# Side-chain replacements in a nanobody against a Lactobacillus AraC-like ligand binding domain protein

Target, an AraC-like ligand binding domain protein from Lactobacillus (possibly a single domain): MLVDYPAGKRRQGGQADDYLITAISFLEDNFTDPACTISELCQQLGLSRSYIYNLFRNKTERSPQQFLTQLRMDQAKELLASSDLTVQAIAHSVGYNDSFTFSKAFKRYQGLSPKSWRQIKNDGN

Starting nanobody, numbered sequentially along its chain: EVQLVESGGRLVRTGGSLRLSCAASGFVNQIRLLGWFRQAPGKEREVVAAIFPRLDLRWHADFVKGRFTISRDNAKNTVYLQMNSLKPEDTAVYYCAAQLRRRGQGSKFYWGQGTQVTVSS

A model of the two together, with the target as the first chain:
């Protein structure tokens, strides 16, 4: 049984719920593309930046940028632990054009640089 | 294909509580969203609560305002809906639903058969 969720009519306020699910789905589908930004999300949904930020805050207590960062960093952690890809290759594969920017974001997110994170996972043999 | 089996719907009194469960199987590692929708007679299907496993996010519609709580047992690939302080307006068929992570398939849902919840005065 298959139904296209965002297409149905809703109770008052149900359109906002549809937008939230669609927005999260867009981020999950596109986070590896460096063109996937919160601005692109807003453009694709035809919604203002203010509306999108309020939507995420009110319904999840997190910003849309926090979700995008989480998607990218969690994938990067997995690749660091499971592959021999360079930090630069991993950065590009999770949507960063610049490995320096990626490494700083990763350290802020995980508490360790990508290299240090990999070293600890490898030493846990 | 993901398969969804709901259970737990029944008749309860206003103010009562009820726990729904949904066991998911098939392609469970690719589930983007797993949750509960409901459809009251003469009304459109609406989302009640959902979990986004990759994001570790649990989300509830405003109209349930802390009365309903979604939870998950990862070992059994089962999602639950704890429904407290039930009101007659909660009367509906409740559907378990899943959305898979698929390129170009972003909004497609797989549905269970539904379980009837009836709240009497």
């Amino acid at each position: 049984m298959l139904v296209d969720y965002p297409a149905g009519k809703r109770r008052q306020g149900g359109q906002a719920d549809d937008y939230l699910i669609t927005a999260i789905s867009f981020l999950e589908d596109n986070f590896t593309d460096p063109a996937c930004t919160i601005s692109e999300l807003c453009q694709q949904l035809g919604l203002s930046r203010s509306y999108i930020y309020n939507l995420f805050r009110n319904k999840t207590e997190r910003s849309p940028q926090q979700f995008l960062t989480q998607l990218r960093m969690d994938q990067a952690k997995e690749l660091l632990a499971s592959s021999d890809l360079t930090v630069q290759a991993i950065a590009h594969s999770v949507g960063y054009n610049d490995s320096f920017t990626f490494s700083k974001a990763f350290k802020r997110y995980q508490g360790l640089s990508p290299k240090s994170w990999r070293q600890i996972k490898n030493d846990g043999n | 294909e993901v398969q969804l089996v709901e259970s737990g719907g029944r008749l309860v009194r206003t103010g009562g509580s009820l726990r729904l469960s949904c066991a998911a199987s098939g392609f469970v590692n690719q589930i983007r969203l797993l949750g509960w929708f409901r459809q009251a007679p003469g009304k459109e299907r609406e989302v009640v609560a959902a979990i986004f496993p990759r994001l570790d996010l649990r989300w509830h519609a405003d109209f349930v305002k802390g009365r309903f709580t979604i939870s998950r047992d990862n070992a059994k690939n089962t999602v639950y809906l704890q429904m407290n302080s039930l009101k007659p307006e909660d009367t509906a068929v409740y559907y378990c639903a899943a959305q898979l992570r698929r390129r170009g398939q972003g909004s497609k849902f797989y549905w269970g058969q539904g379980t009837q919840v009836t709240v009497s005065s």

All structures and binding effects below were predictions drawn from modelled interfaces, and none was measured.

## Mutant 1: p.Leu55Tyr

The CDR2 replacement p.Leu55Tyr was predicted to weaken binding relative to the starting nanobody, which remained the working design. Leu55 had rested against target Phe67, Gln70 and Leu71. Tyrosine kept these neighbours and hydrogen-bonded to target Glu28, but lost a backbone hydrogen bond to Gln70. The nanobody shifted and its Glu46 lost a salt bridge to target Arg11, suggesting that the ring was too bulky here.

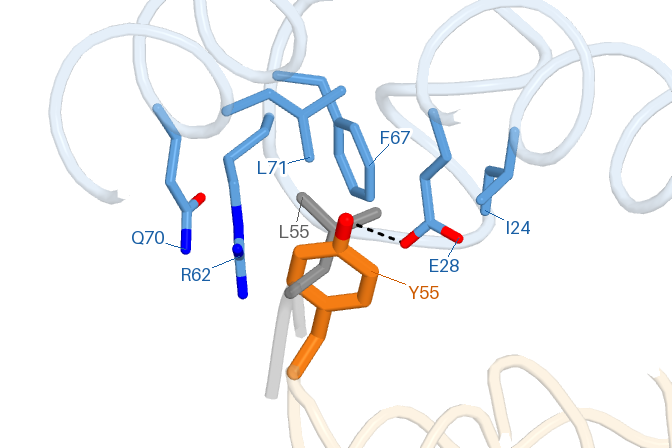
The p.Leu55Tyr site, with the old side chain gray, the new one orange, and target Ile24, Glu28, Arg62, Phe67, Gln70 and Leu71 blue. In every panel, a dashed line is a polar contact in that particular model; the discussion ignores those that don't recur across predictions.

## Mutant 2: p.Leu55Tyr + p.Lys108Leu

The pair p.Leu55Tyr + p.Lys108Leu scored below the working design. In CDR3, Leu108 reached target Asp4, where lysine had made no lasting contact. However, Tyr55 lost touch with target Gln70, the nanobody moved again, and its Arg54 left target Glu28, Phe31 and Leu71.

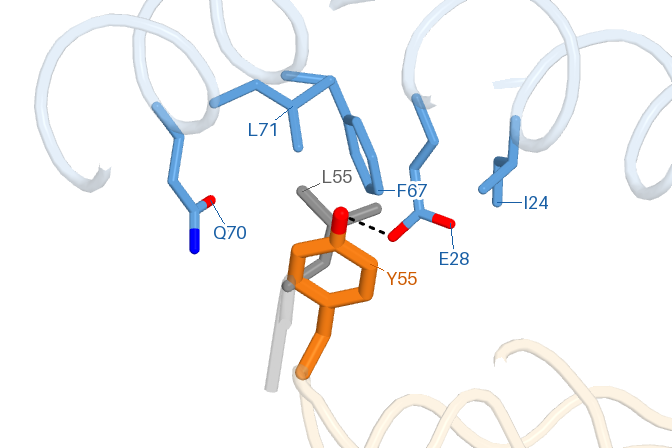
The p.Leu55Tyr site with target Ile24, Glu28, Phe67, Gln70 and Leu71.

## Mutant 3: p.Ser107Ala + p.Phe109Ile

Computed binding went down with p.Ser107Ala + p.Phe109Ile. Both original CDR3 residues had grazed the target's N-terminus, Ser107 at Val3 and Phe109 from Met1 to Val3. Neither new residue held a contact, and nanobody Arg32 lost its hydrogen bond to target Ser25.

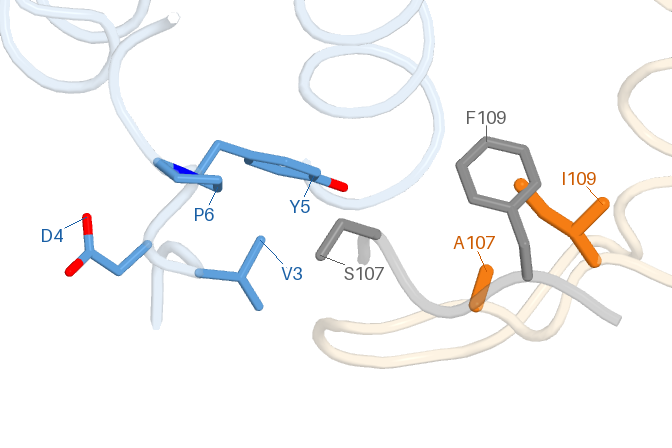
The p.Ser107Ala + p.Phe109Ile sites with target Val3, Asp4, Tyr5 and Pro6.

## Mutant 4: p.Phe109Ile

Alone, p.Phe109Ile was computed to be unfavorable. The shorter, branched side chain gave up phenylalanine's faint contact with the target's N-terminus, while contacts elsewhere held. Even that light touch may therefore have contributed.

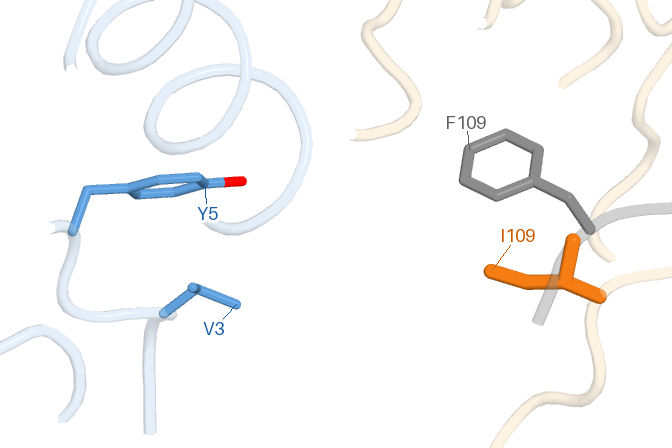
The p.Phe109Ile site with target Val3 and Tyr5.

## Mutant 5: p.Phe109Glu

Introducing a charge through p.Phe109Glu was predicted to destabilize the complex. Glutamate only brushed target Tyr5, Pro6 and Ala7, and the nanobody repositioned. Its Glu44 gained a salt bridge to target Arg10, but its Arg32, Leu33 and Glu46 lost interactions with target Ser25, Ile21 and Arg11, respectively.

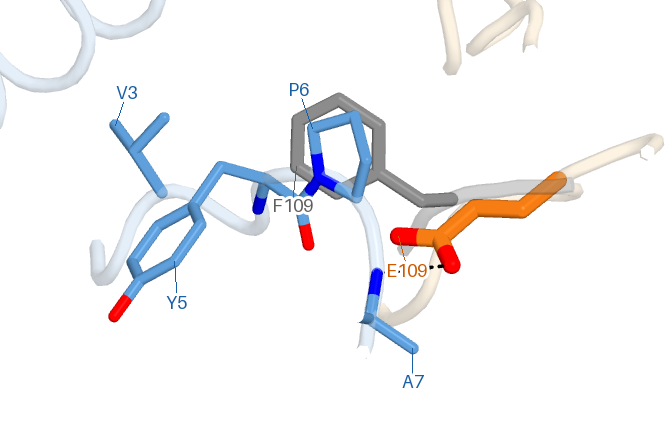
The p.Phe109Glu site with target Val3, Tyr5, Pro6 and Ala7.

## Mutant 6: p.Phe109Trp + p.Tyr110Arg

With p.Phe109Trp + p.Tyr110Arg, computed binding was essentially unchanged, and the pair was not retained. The broad indole of Trp109 lay against target Val3 and Tyr5, whereas position 110 made no steady contact before or after. Nanobody Trp59 gained a hydrogen bond to target Asp17, but losses elsewhere, including nanobody Val47 against target Ile21, may have cancelled these gains.

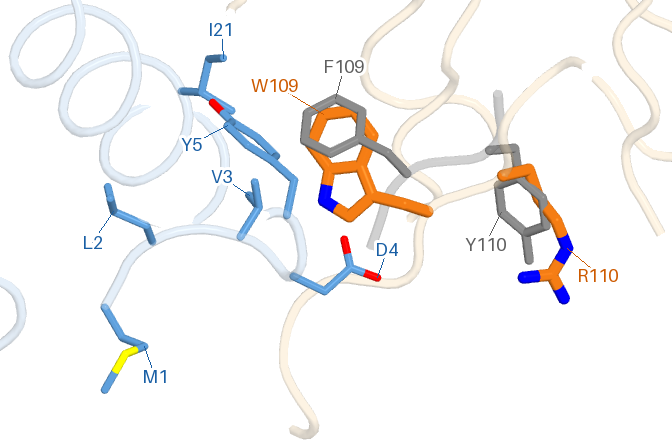
The p.Phe109Trp + p.Tyr110Arg sites with target Met1 through Tyr5 and Ile21.

## Mutant 7: p.Leu55Ile + p.Phe109Met

Combining p.Leu55Ile + p.Phe109Met was predicted to weaken binding. Ile55 kept leucine's contacts, adding target Ile24 and a backbone hydrogen bond to target Arg62, while Met109 settled against target Val3. Although nanobody Arg32 lost its hydrogen bond to target Ser25, the contacts did not readily explain the decline.

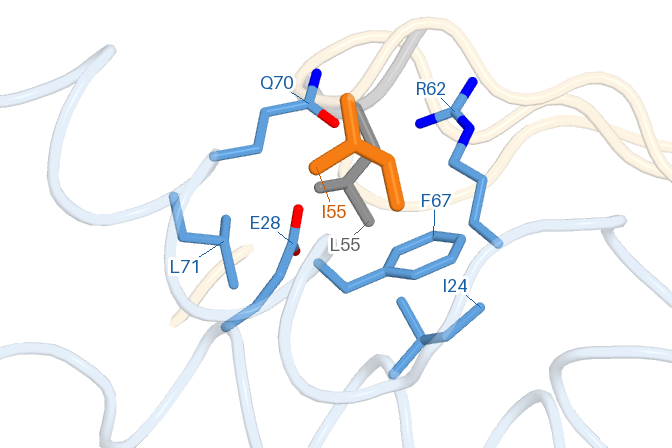
The p.Leu55Ile site with target Ile24, Glu28, Arg62, Phe67, Gln70 and Leu71.

## Mutant 8: p.Phe109Tyr

The p.Phe109Tyr mutant scored below the working design. Tyrosine, which differs only by a hydroxyl, left the target's N-terminus and merely grazed target Ile21. An aromatic ring alone was apparently insufficient.

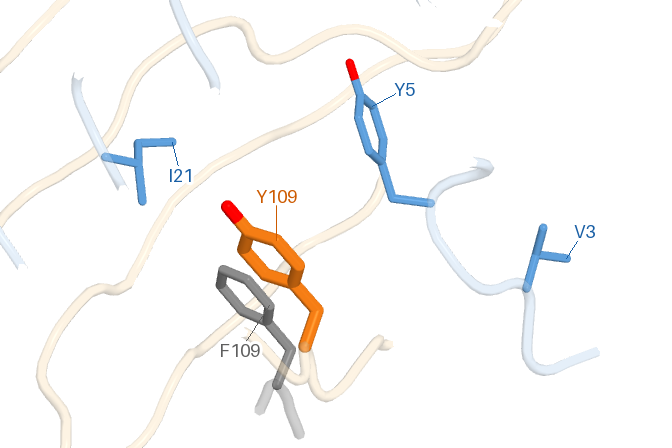
The p.Phe109Tyr site with target Val3, Tyr5 and Ile21.

## Mutant 9: p.Leu55Val

The replacement p.Leu55Val scored about level with the working design, so leucine stayed. Valine still touched target Phe67 and Leu71, and its backbone hydrogen bond went to target Arg62 instead of Gln70. This hydrophobic patch seemed to tolerate a smaller aliphatic residue better than tyrosine.

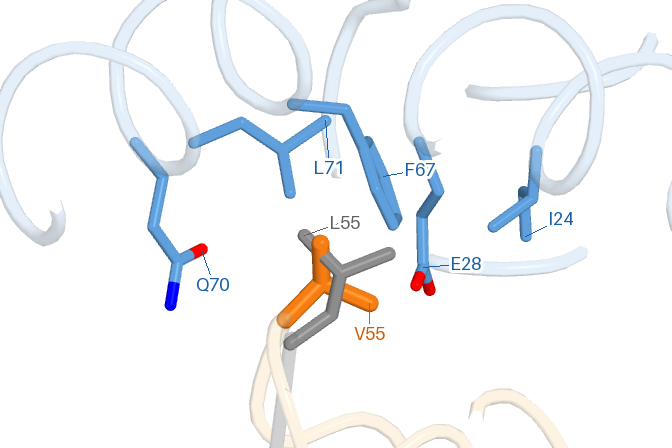
The p.Leu55Val site with target Ile24, Glu28, Phe67, Gln70 and Leu71.

## Mutant 10: p.Gln99Arg

In CDR3, p.Gln99Arg was predicted to strengthen binding and entered the working design. Glutamine had offered only a hydrogen bond to target Ser25. Arginine preserved it and formed salt bridges with Glu28 and Asp29 on the same target helix. The nanobody shifted, its Arg54 gaining a salt bridge to target Glu78 as its Arg32 left target Ser25. A long, positive side chain beside this acidic surface plausibly explained the gain.

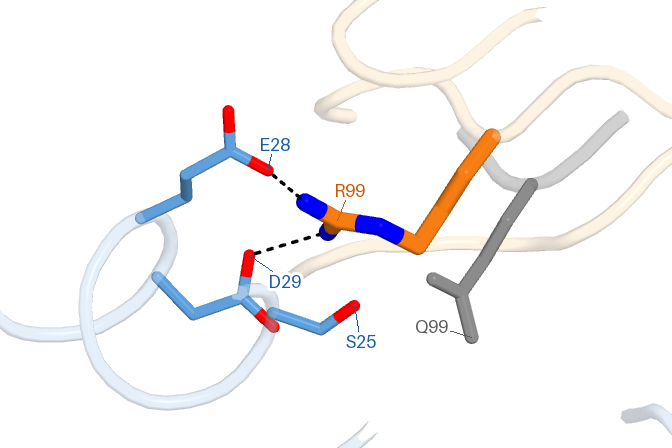
The p.Gln99Arg site with target Ser25, Glu28 and Asp29.

## Mutant 11: p.Arg32Tyr + p.Leu57Phe

Together, p.Arg32Tyr + p.Leu57Phe were predicted to stabilize the complex, and both joined Arg99 in the working design. In CDR1, Arg32 had been left touching only target Glu28; tyrosine spanned Ser25, Glu28 and Asp29 and hydrogen-bonded to Asp29. In CDR2, Phe57 kept leucine's contacts with target Thr60 and Phe67 and reached Ile24. The rings may have covered the helices more fully, outweighing the lost salt bridge from nanobody Arg54 to target Glu78, but neither was tested alone.

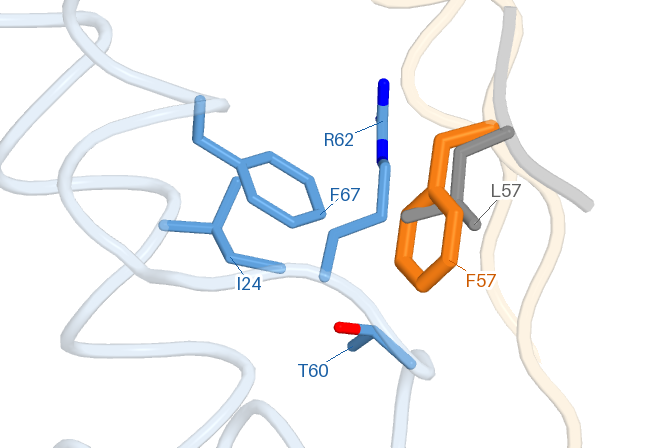
The p.Leu57Phe site with target Ile24, Thr60, Arg62 and Phe67.

## Mutant 12: p.Arg99Ser

Computed binding went down sharply with p.Arg99Ser. In the working design, Arg99 now lay against target Leu2 and formed salt bridges with Asp4 and Asp29, linking the N-terminal loop to the helix. Short, neutral serine reached none of them, and nanobody Phe109 also lost its hold on target Asp4. This supported the inference that position 99 needed length and positive charge.

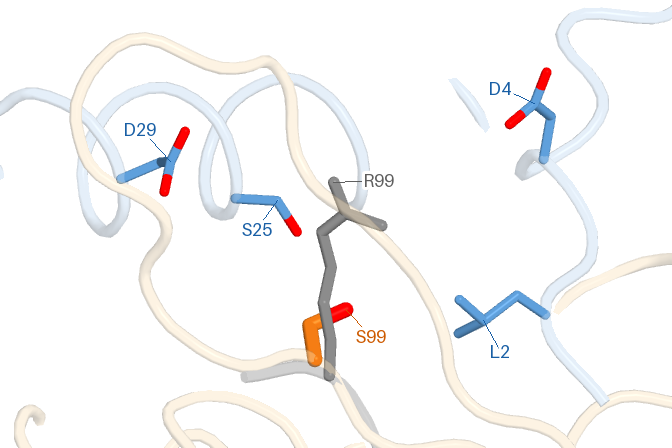
The p.Arg99Ser site with target Leu2, Asp4, Ser25 and Asp29.

## Mutant 13: p.Phe109Glu

Repeated in the updated working design, p.Phe109Glu was computed to be strongly unfavorable. Phe109 had by now settled against target Asp4 and Tyr5, with a backbone hydrogen bond to Asp4. Glutamate kept none of this, perhaps being repelled by Asp4. The penalty exceeded that in mutant 5, probably because there was more contact to lose.

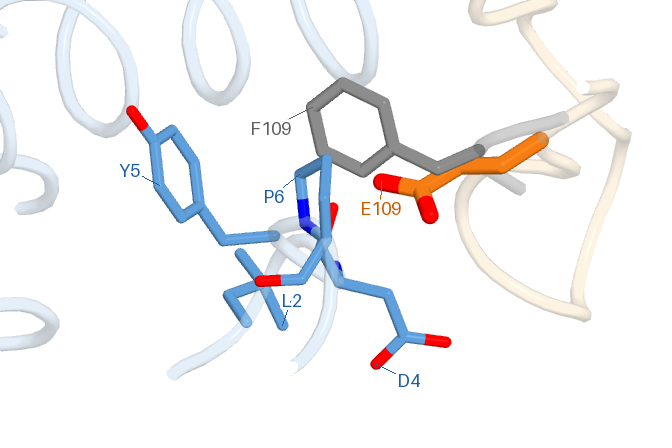
The p.Phe109Glu site with target Leu2, Asp4, Tyr5 and Pro6.

## Mutant 14: p.Phe52Gln + p.Phe57Trp

The CDR2 pair p.Phe52Gln + p.Phe57Trp scored far below the working design. Phe52 had covered target Ile21, Ile24 and Glu28; glutamine hydrogen-bonded to Glu28 and touched Phe67 but abandoned the isoleucines. Trp57 also left target Ile24, spreading onto Arg62, Gln66 and Gln70. Lost hydrophobic packing was a likely cause, although the effects of the replacements could not be separated.

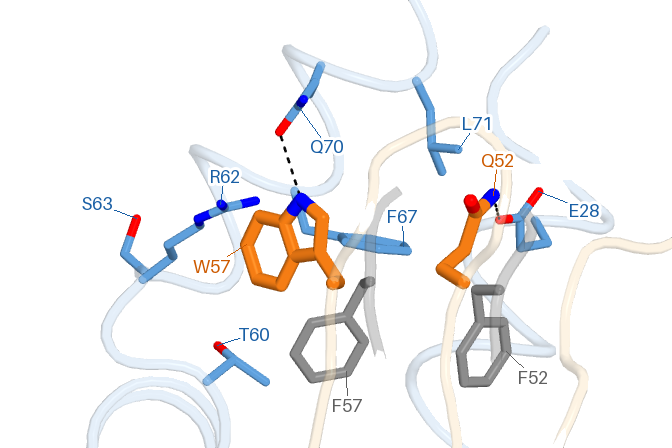
The p.Phe52Gln + p.Phe57Trp sites with target residues including Glu28, Thr60, Arg62, Phe67 and Gln70.

## Mutant 15: p.Leu33Met + p.Phe109Glu

The combination p.Leu33Met + p.Phe109Glu was predicted to weaken binding. Leu33 had lightly touched target Ile21 and Ser25, and methionine grazed only Ile21. Glu109 again lost target Asp4 and Tyr5. The drop was smaller than in mutant 13, so Met33 may have softened it, though its own contacts did not show how.

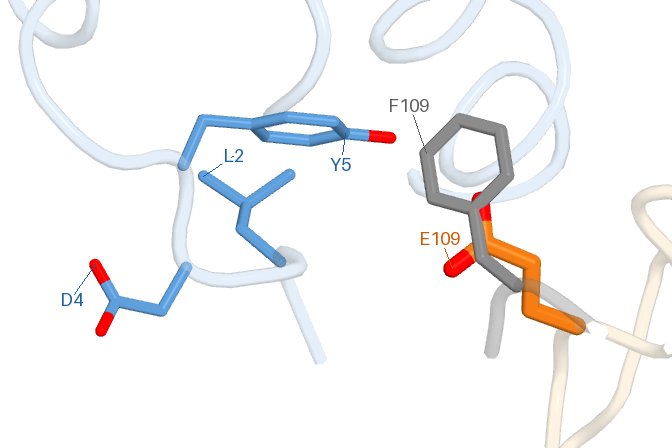
The p.Phe109Glu site with target Leu2, Asp4 and Tyr5.

## The resulting design: p.Arg32Tyr + p.Leu57Phe + p.Gln99Arg

Mutant 11 was the best design overall. It scored far above the starting nanobody, and its interface was predicted with confidence.

Final sequence: EVQLVESGGRLVRTGGSLRLSCAASGFVNQIYLLGWFRQAPGKEREVVAAIFPRLDFRWHADFVKGRFTISRDNAKNTVYLQMNSLKPEDTAVYYCAARLRRRGQGSKFYWGQGTQVTVSS

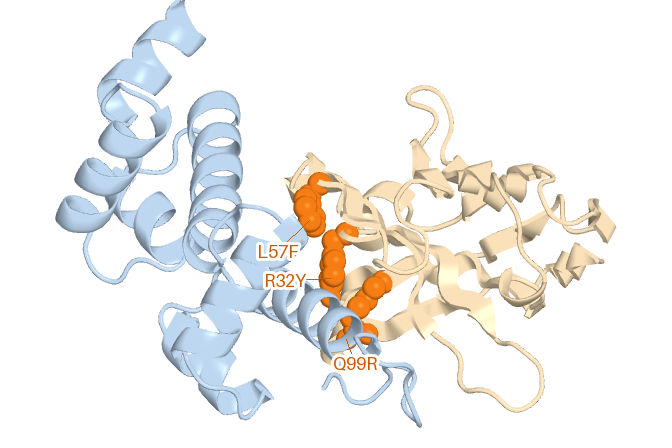
The whole final complex, with the target pale blue, the nanobody pale orange and the side chains that differ from the start as orange spheres.

## What this target wants from a binder

The predictions favored a long, positive side chain at nanobody position 99, where arginine paired with target Asp4 and Asp29. They also favored Tyr32 and Phe57 as a pair, with Tyr32 over target Ser25, Glu28 and Asp29.

Hydrophobic residues carried the helical part of the modelled interface. Nanobody Phe52, Phe57 and Trp59 together covered target Leu20, Ile21, Ile24 and Phe67, while leucine or valine at position 55 suited target Phe67 and Leu71. At the target's N-terminal loop, no mutant that replaced nanobody Phe109 scored higher, and only tryptophan, accompanied by Arg110, drew level.

The predictions argued against serine at 99, tyrosine at 55, isoleucine, tyrosine or especially glutamate at 109, and Gln52 combined with Trp57. Added contacts alone were a poor guide, since several mutants gained them and still scored lower.